The target is a DUF427 domain-containing protein from Streptomyces.

Target sequence: MTSSEKRIPGPDHPIEVVEHSGLIGVVTQDGGKVVAETTSAVTLTEVGCPAVHYLPLADVDQALLERTDSRTYCPYKGEASYYSLVTPEKKIADAVWFYEEPFEAVEAIAGRVAFYPEHVEIPFEAVSD

Starting minibinder sequence: NKARKKARLRFFRLFRKTSLFREYMRAIKNARKNYKKKIKAGKAKALPKGGSIAYVYPEDAAAYAAVKRALDQAMREFLRQQ

The predicted pose of the binder on its target:
Amino acid sequence: MTSSEKRIPGPDHPIEVVEHSGLIGVVTQDGGKVVAETTSAVTLTEVGCPAVHYLPLADVDQALLERTDSRTYCPYKGEASYYSLVTPEKKIADAVWFYEEPFEAVEAIAGRVAFYPEHVEIPFEAVSD
Amino acid sequence: NKARKKARLRFFRLFRKTSLFREYMRAIKNARKNYKKKIKAGKAKALPKGGSIAYVYPEDAAAYAAVKRALDQAMREFLRQQ
Repeated sequence: MTSSEKRIPGPDHPIEVVEHSGLIGVVTQDGGKVVAETTSAVTLTEVGCPAVHYLPLADVDQALLERTDSRTYCPYKGEASYYSLVTPEKKIADAVWFYEEPFEAVEAIAGRVAFYPEHVEIPFEAVSD
Repeated sequence: NKARKKARLRFFRLFRKTSLFREYMRAIKNARKNYKKKIKAGKAKALPKGGSIAYVYPEDAAAYAAVKRALDQAMREFLRQQ
């Protein structure tokens, strides 16, 4: 059995995806240019990992995104694809990831993108209620 | 509630023009600089890709927490006045 085989989240590897109705604003680390702003994110929590916010692609300034041909695989989520984050001053390779066809266990992240925290700033984390 | 969502987005657009936003961005920049110094001095390991500075640098987490609490309070006050 290989590490590439699909796996289903369960008690040994729980994954939760919940709606996040609070504000998520994503800005560049240099100059604070707005990359995305939404009140319609979902938040994925996974054992051993920091929580990840997935934002609707429609709420991202897509002029700042450049599709790359990078691919990675998660046996719980599927194959990830990437955008580079492109500003007038620099291009940050593969700073944004997404799943075009996420597995059923995490289907709520379809149509949404996530940002590597070392490449952006998210001043407002999850605000419950 | 559609009105609260609209107010939150309006707050974010105004927030970016405030001294509080500049304070937040400066605090983050300083934390990253301090981390780079620790790596150079052999006092810290490089983070794996995707590591949060606040998550991986406990000694800098207090500065983030204070600023984040101030941001949350500012947003709640703005929403209350809407």

All structures and binding outcomes described here are computed, not measured.

## Mutant 1: M25Y

What does M25Y do in the binder's second helix? Predicted affinity decreases sharply. Met25 lies against the target's Val27, Gln29 and Glu121, whereas the tyrosine mutant has no reliable bound model. A rigid ring may fit poorly where a flexible, nonpolar chain sat.

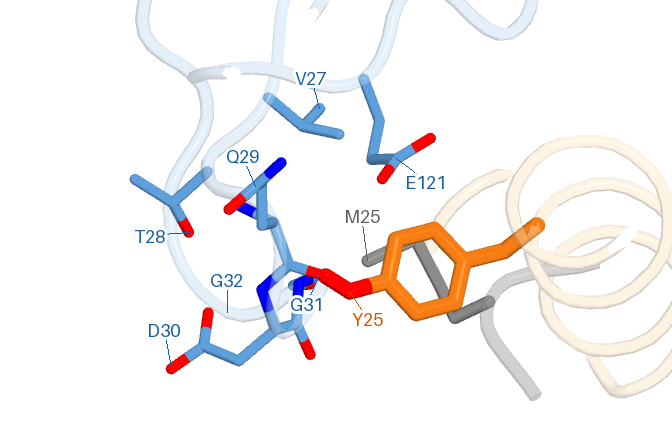
M25Y, with the old side chain gray, the new one orange, and nearby target residues, including Val27, Gln29 and Glu121, blue. Throughout, dashed lines are the polar contacts of just the one model drawn; only those that persist from model to model count as bonds in the text.

## Mutant 2: R13N

How does R13N in the first helix fare? It is predicted to impair binding. Arg13 forms a salt bridge with the target's Glu37, which a short, neutral asparagine cannot reproduce. That loss is a likely cause, though the mutant's placement is uncertain.

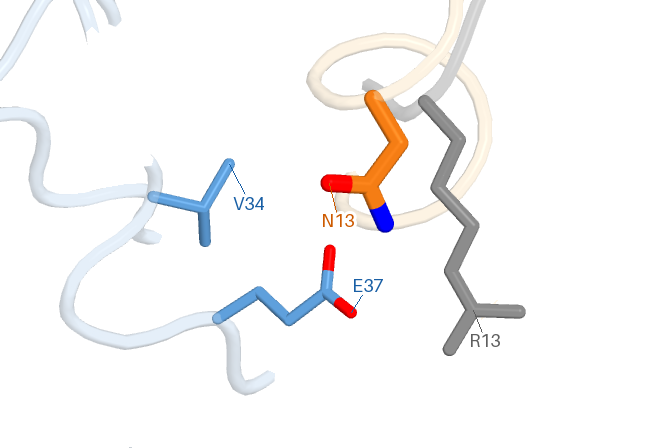
R13N overlaid on the parent's pose, beside target Val34 and Glu37.

## Mutant 3: K49H

What follows from the loop swap K49H? The mutant is inferior by the score. Lys49 rests against the target's Tyr116, and histidine may lack the reach and flexibility to do the same. The new model is too uncertain to confirm this.

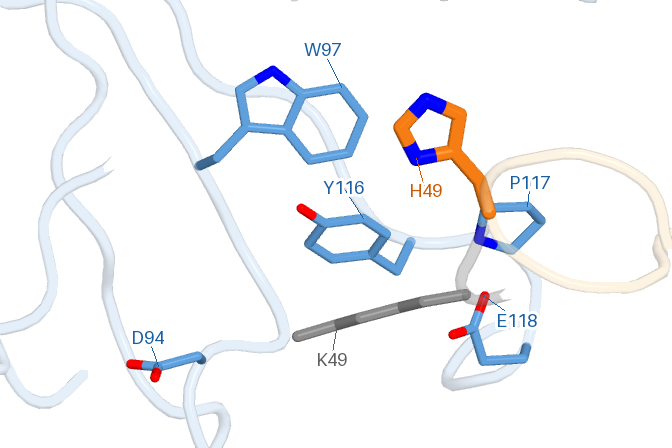
K49H near target residues including Tyr116, Pro117 and Glu118.

## Mutant 4: M25S

How does a small side chain compare, with M25S? The swap is computed to be strongly unfavorable. No dependable pose emerges, but serine is probably too short and polar to replace methionine against the target's Val27, Gln29 and Glu121. The starting design remains the parent.

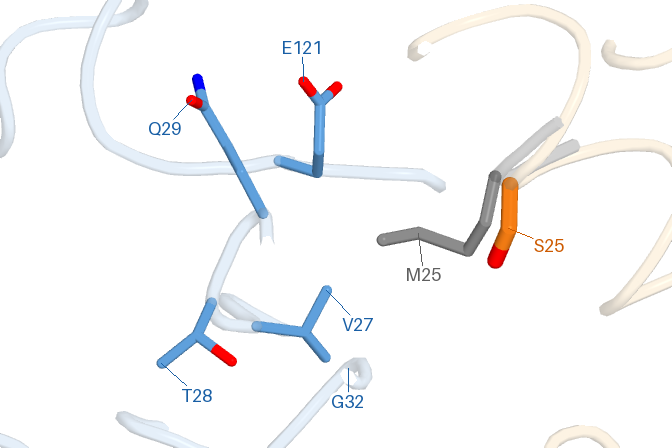
M25S overlaid on the parent's pose, with target residues including Val27, Gln29 and Glu121.

## Mutant 5: L71M

What happens with L71M in the third helix? Predicted affinity increases greatly, and this mutant becomes the parent. Both leucine and methionine meet the target's Pro123 and Phe124, while binder Phe12 loses contact with target Val27. The contacts alone do not explain the gain; perhaps the unbranched methionine settles more comfortably against those rings.

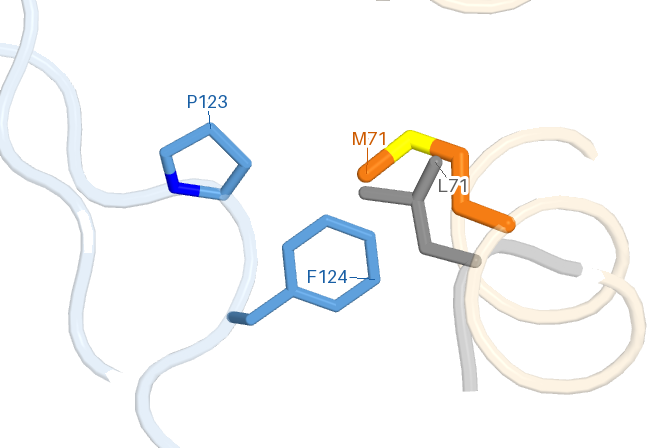
L71M beside target Pro123 and Phe124.

## Mutant 6: F21Y

What does the added hydroxyl of F21Y do in the second helix? It is predicted to impair binding severely. Phe21 sits against the target's Val27 and Gly32, and the mutant cannot be placed with confidence. The hydroxyl may crowd this patch or be buried without a hydrogen-bond partner.

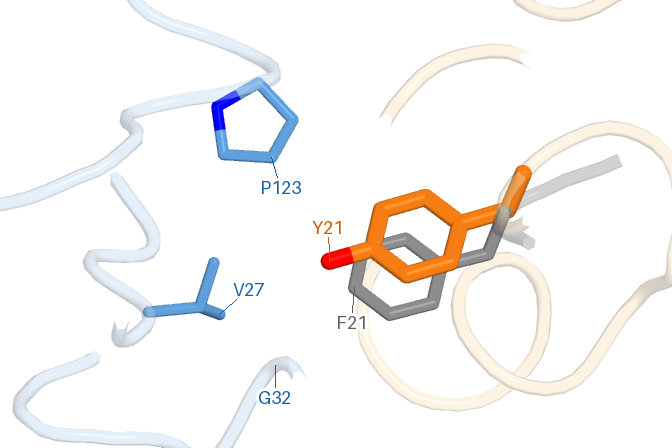
F21Y overlaid on the parent's pose, with target Val27, Gly32 and Pro123.

## Mutant 7: G50W

How does the binder's loop respond to G50W? Predicted affinity is about the same, so the swap is not kept. Gly50 has no stable target contact, while tryptophan reaches the target's Cys49. Elsewhere, binder Arg4 gains a salt bridge to target Asp129, and binder Arg8 leaves target Thr39. These changes may offset each other or simply matter little.

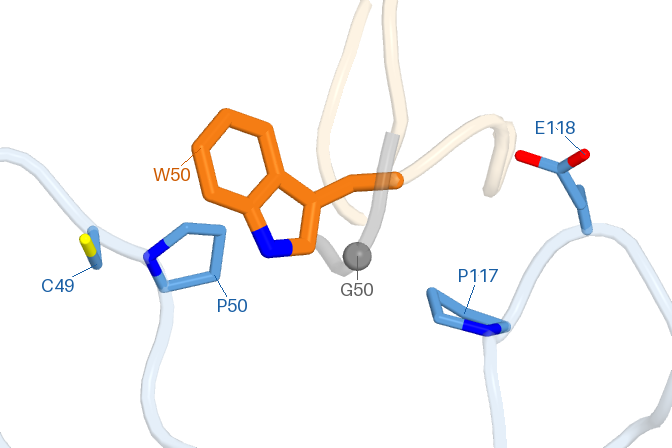
G50W with the parent overlaid on the new pose, near target Cys49, Pro50, Pro117 and Glu118.

## Mutant 8: Y55M

What comes of trading a ring for a flexible chain with Y55M? The mutant is roughly level with the parent by the score. Neither side chain at this loop position holds a lasting contact with the target, which may explain the indifference. Tyr55 stays.

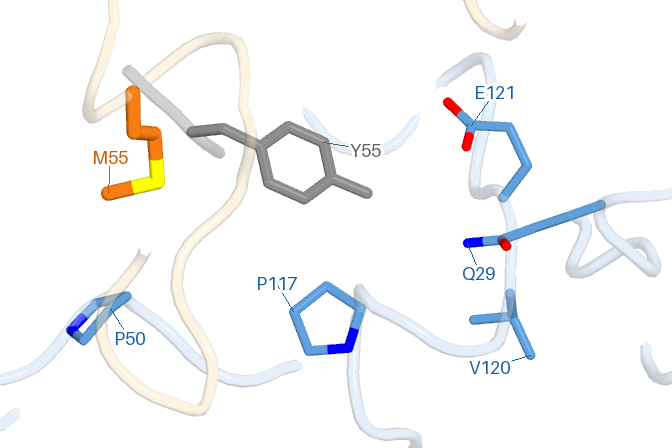
Y55M with target Gln29, Pro50, Pro117, Val120 and Glu121.

## Mutant 9: R76K

What is the effect of R76K in the third helix? It is computed to be about neutral and is not carried forward. The swap preserves the positive charge, and neither residue engages the target consistently.

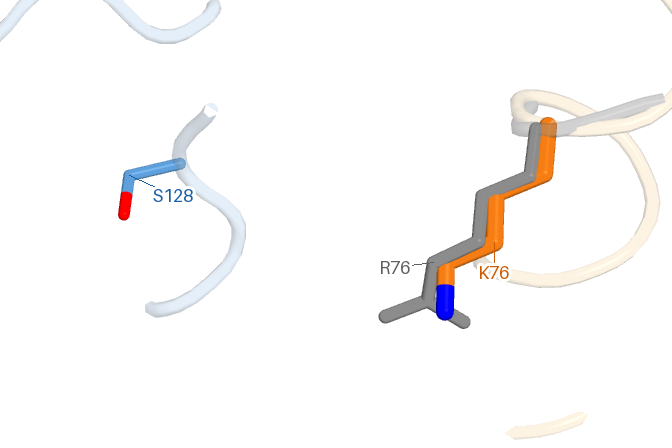
R76K with target Ser128.

## Mutant 10: S52N

Where does the loop swap S52N leave the design? Predicted binding is essentially unchanged. Ser52 only grazes the target's Pro117, and asparagine brushes both Pro117 and Glu125. Such glancing contacts probably contribute little, and the parent keeps serine.

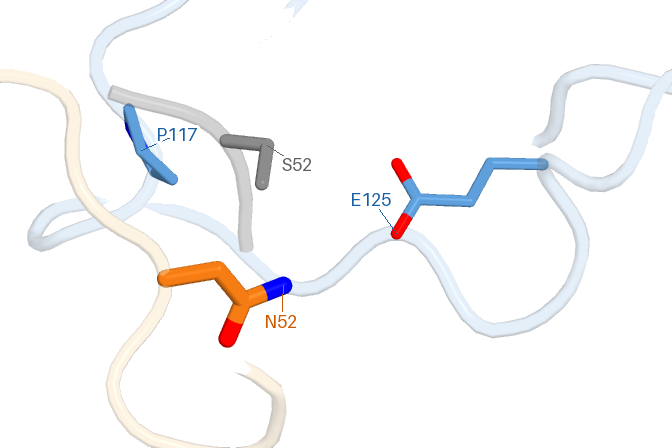
S52N with the parent overlaid on the new pose, near target Pro117 and Glu125.

## Mutant 11: G51V

What about G51V, next door in the loop? Predicted affinity holds about steady, so glycine stays. Like glycine, valine merely skims the target's Pro50 and Pro117, suggesting that little of its added nonpolar surface is buried.

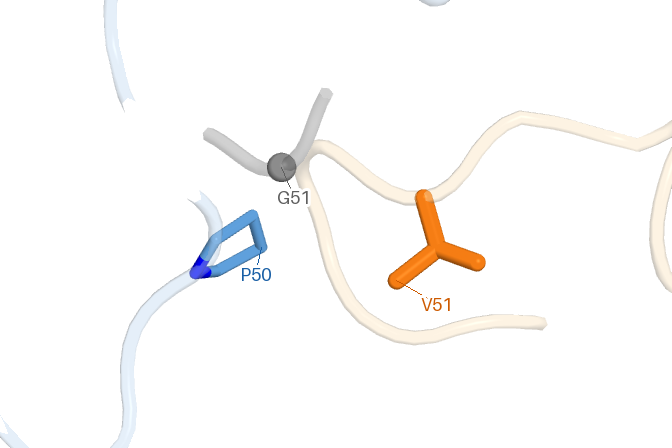
G51V with the parent overlaid on the new pose, beside target Pro50.

## Mutant 12: M25R

How does a positive charge fare in the second helix, with M25R? The mutant is inferior by the score and is set aside. In the current parent, Met25 lies against the target's Val27 and Gln29. Arginine instead forms a hydrogen bond to the backbone of target Gln29 and a salt bridge with target Glu121, while binder Phe21 loses contact with target Gly32. The polar links apparently do not repay the lost packing.

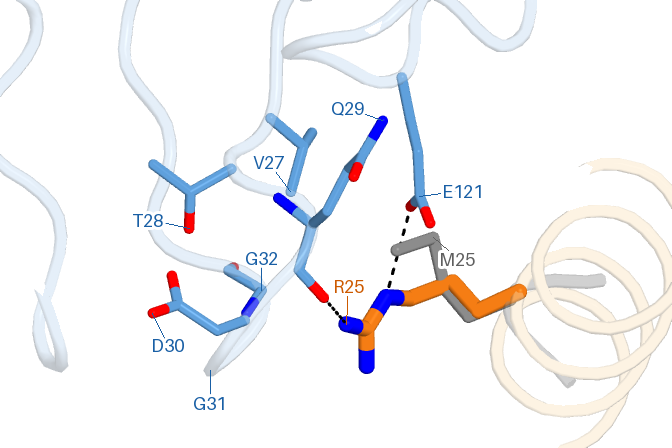
M25R among target residues including Val27, Gln29, Gly32 and Glu121.

## Mutant 13: R16V

What does R16V do in the first helix? It is predicted to improve binding and joins L71M in the parent. Valine keeps arginine's contact with the target's Val34, and binder Arg8 gains a hydrogen bond to the backbone of target Ser21. A compact, nonpolar side chain plausibly suits this hydrophobic partner better than a long, charged one.

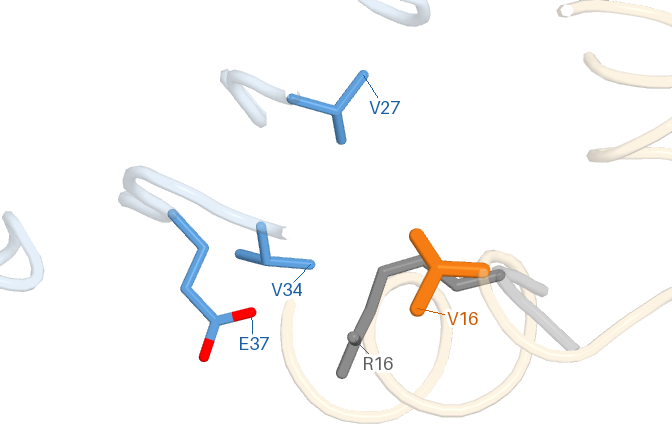
R16V with target Val27, Val34 and Glu37.

## Mutant 14: I28M

How does I28M in the second helix compare? The swap is computed to make little difference, and isoleucine is retained. Either residue leans on the target's Glu121. Binder Phe15 gains contact with target Pro123, and binder Met75 with target Leu23, but these additions bring no clear predicted benefit.

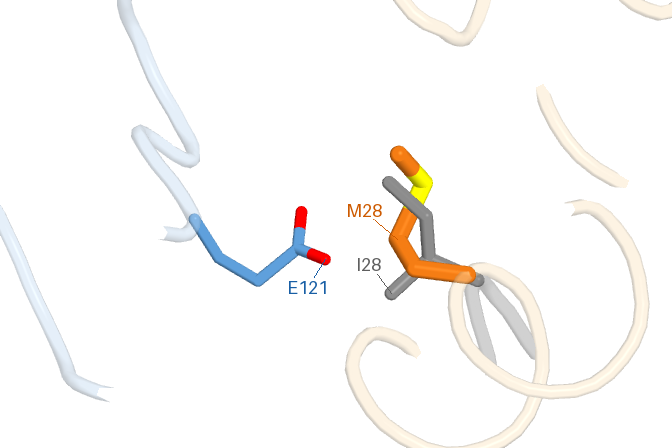
I28M beside target Glu121.

## Mutant 15: K38A

What results from trimming a second-helix lysine with K38A? The mutant is superior by the score and becomes the parent. Neither lysine nor alanine contacts the target persistently. Binder Lys49 regains contact with target Tyr116, while binder Arg8 loses its hydrogen bond to target Ser21. These shifts offer no clear explanation, though alanine's preference for helices might help support the fold.

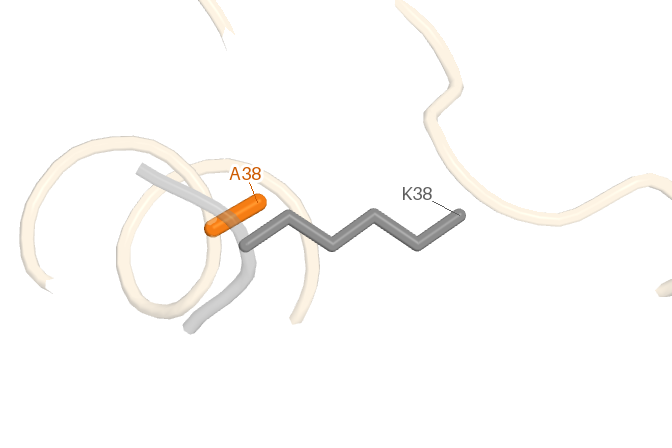
K38A, with no target residue close enough to be drawn.

## Mutant 16: R8Q

What happens when R8Q removes a charge from the first helix? Predicted affinity hardly moves, and the swap is not adopted. Arg8 touches the target's Gly22 and Leu23, whereas glutamine retains only Leu23. The charge and the Gly22 contact therefore seem dispensable here.

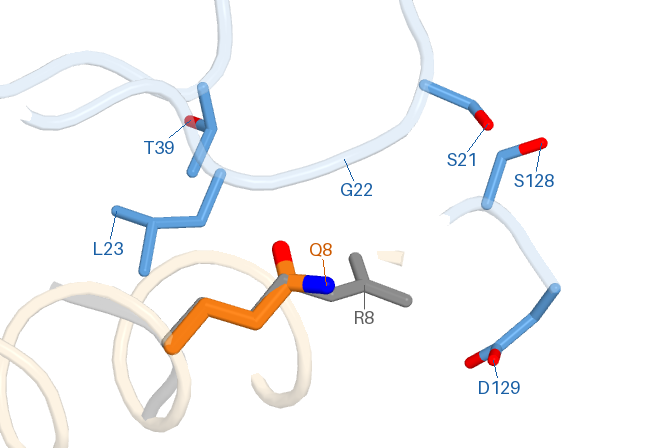
R8Q near target residues including Ser21, Gly22 and Leu23.

## What the predictions favor

The best design of the series is L71M+R16V+K38A. It is far superior to the start by the score, and its interface is modelled with confidence.

Final minibinder sequence: NKARKKARLRFFRLFVKTSLFREYMRAIKNARKNYKKAIKAGKAKALPKGGSIAYVYPEDAAAYAAVKRAMDQAMREFLRQQ

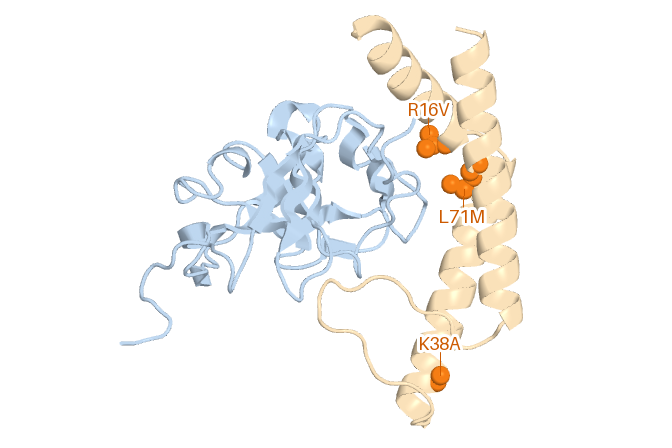
The whole final complex, with the target pale blue, the binder pale orange, and the side chains of L71M+R16V+K38A as orange spheres.

The predictions favor a largely nonpolar binder face supported by salt bridges. In the first helix, Leu9 and Phe12 cover a target surface that includes Leu23, Gly25, Val34 and Glu37 through Thr39. Valine is preferred to arginine at binder position 16, against target Val34, while binder Arg13 supplies a positive partner for target Glu37.

In the second helix, Phe21 and the flexible Met25 meet target Val27, and binder Arg32 pairs with target Glu121. The target's Pro123 and Phe124 form a patch covered by binder Phe11, Phe15, Tyr24, Met71 and Met75. Of these, only position 71 is varied, and methionine there gives the largest predicted gain. Away from the interface, alanine is favored over lysine at binder position 38.

Larger side chains at binder loop positions 50 to 52 offer no clear computed advantage. The predictions argue against tyrosine, serine or arginine in place of the binder's Met25, a hydroxyl on its Phe21, asparagine in place of its Arg13, and histidine in place of its Lys49.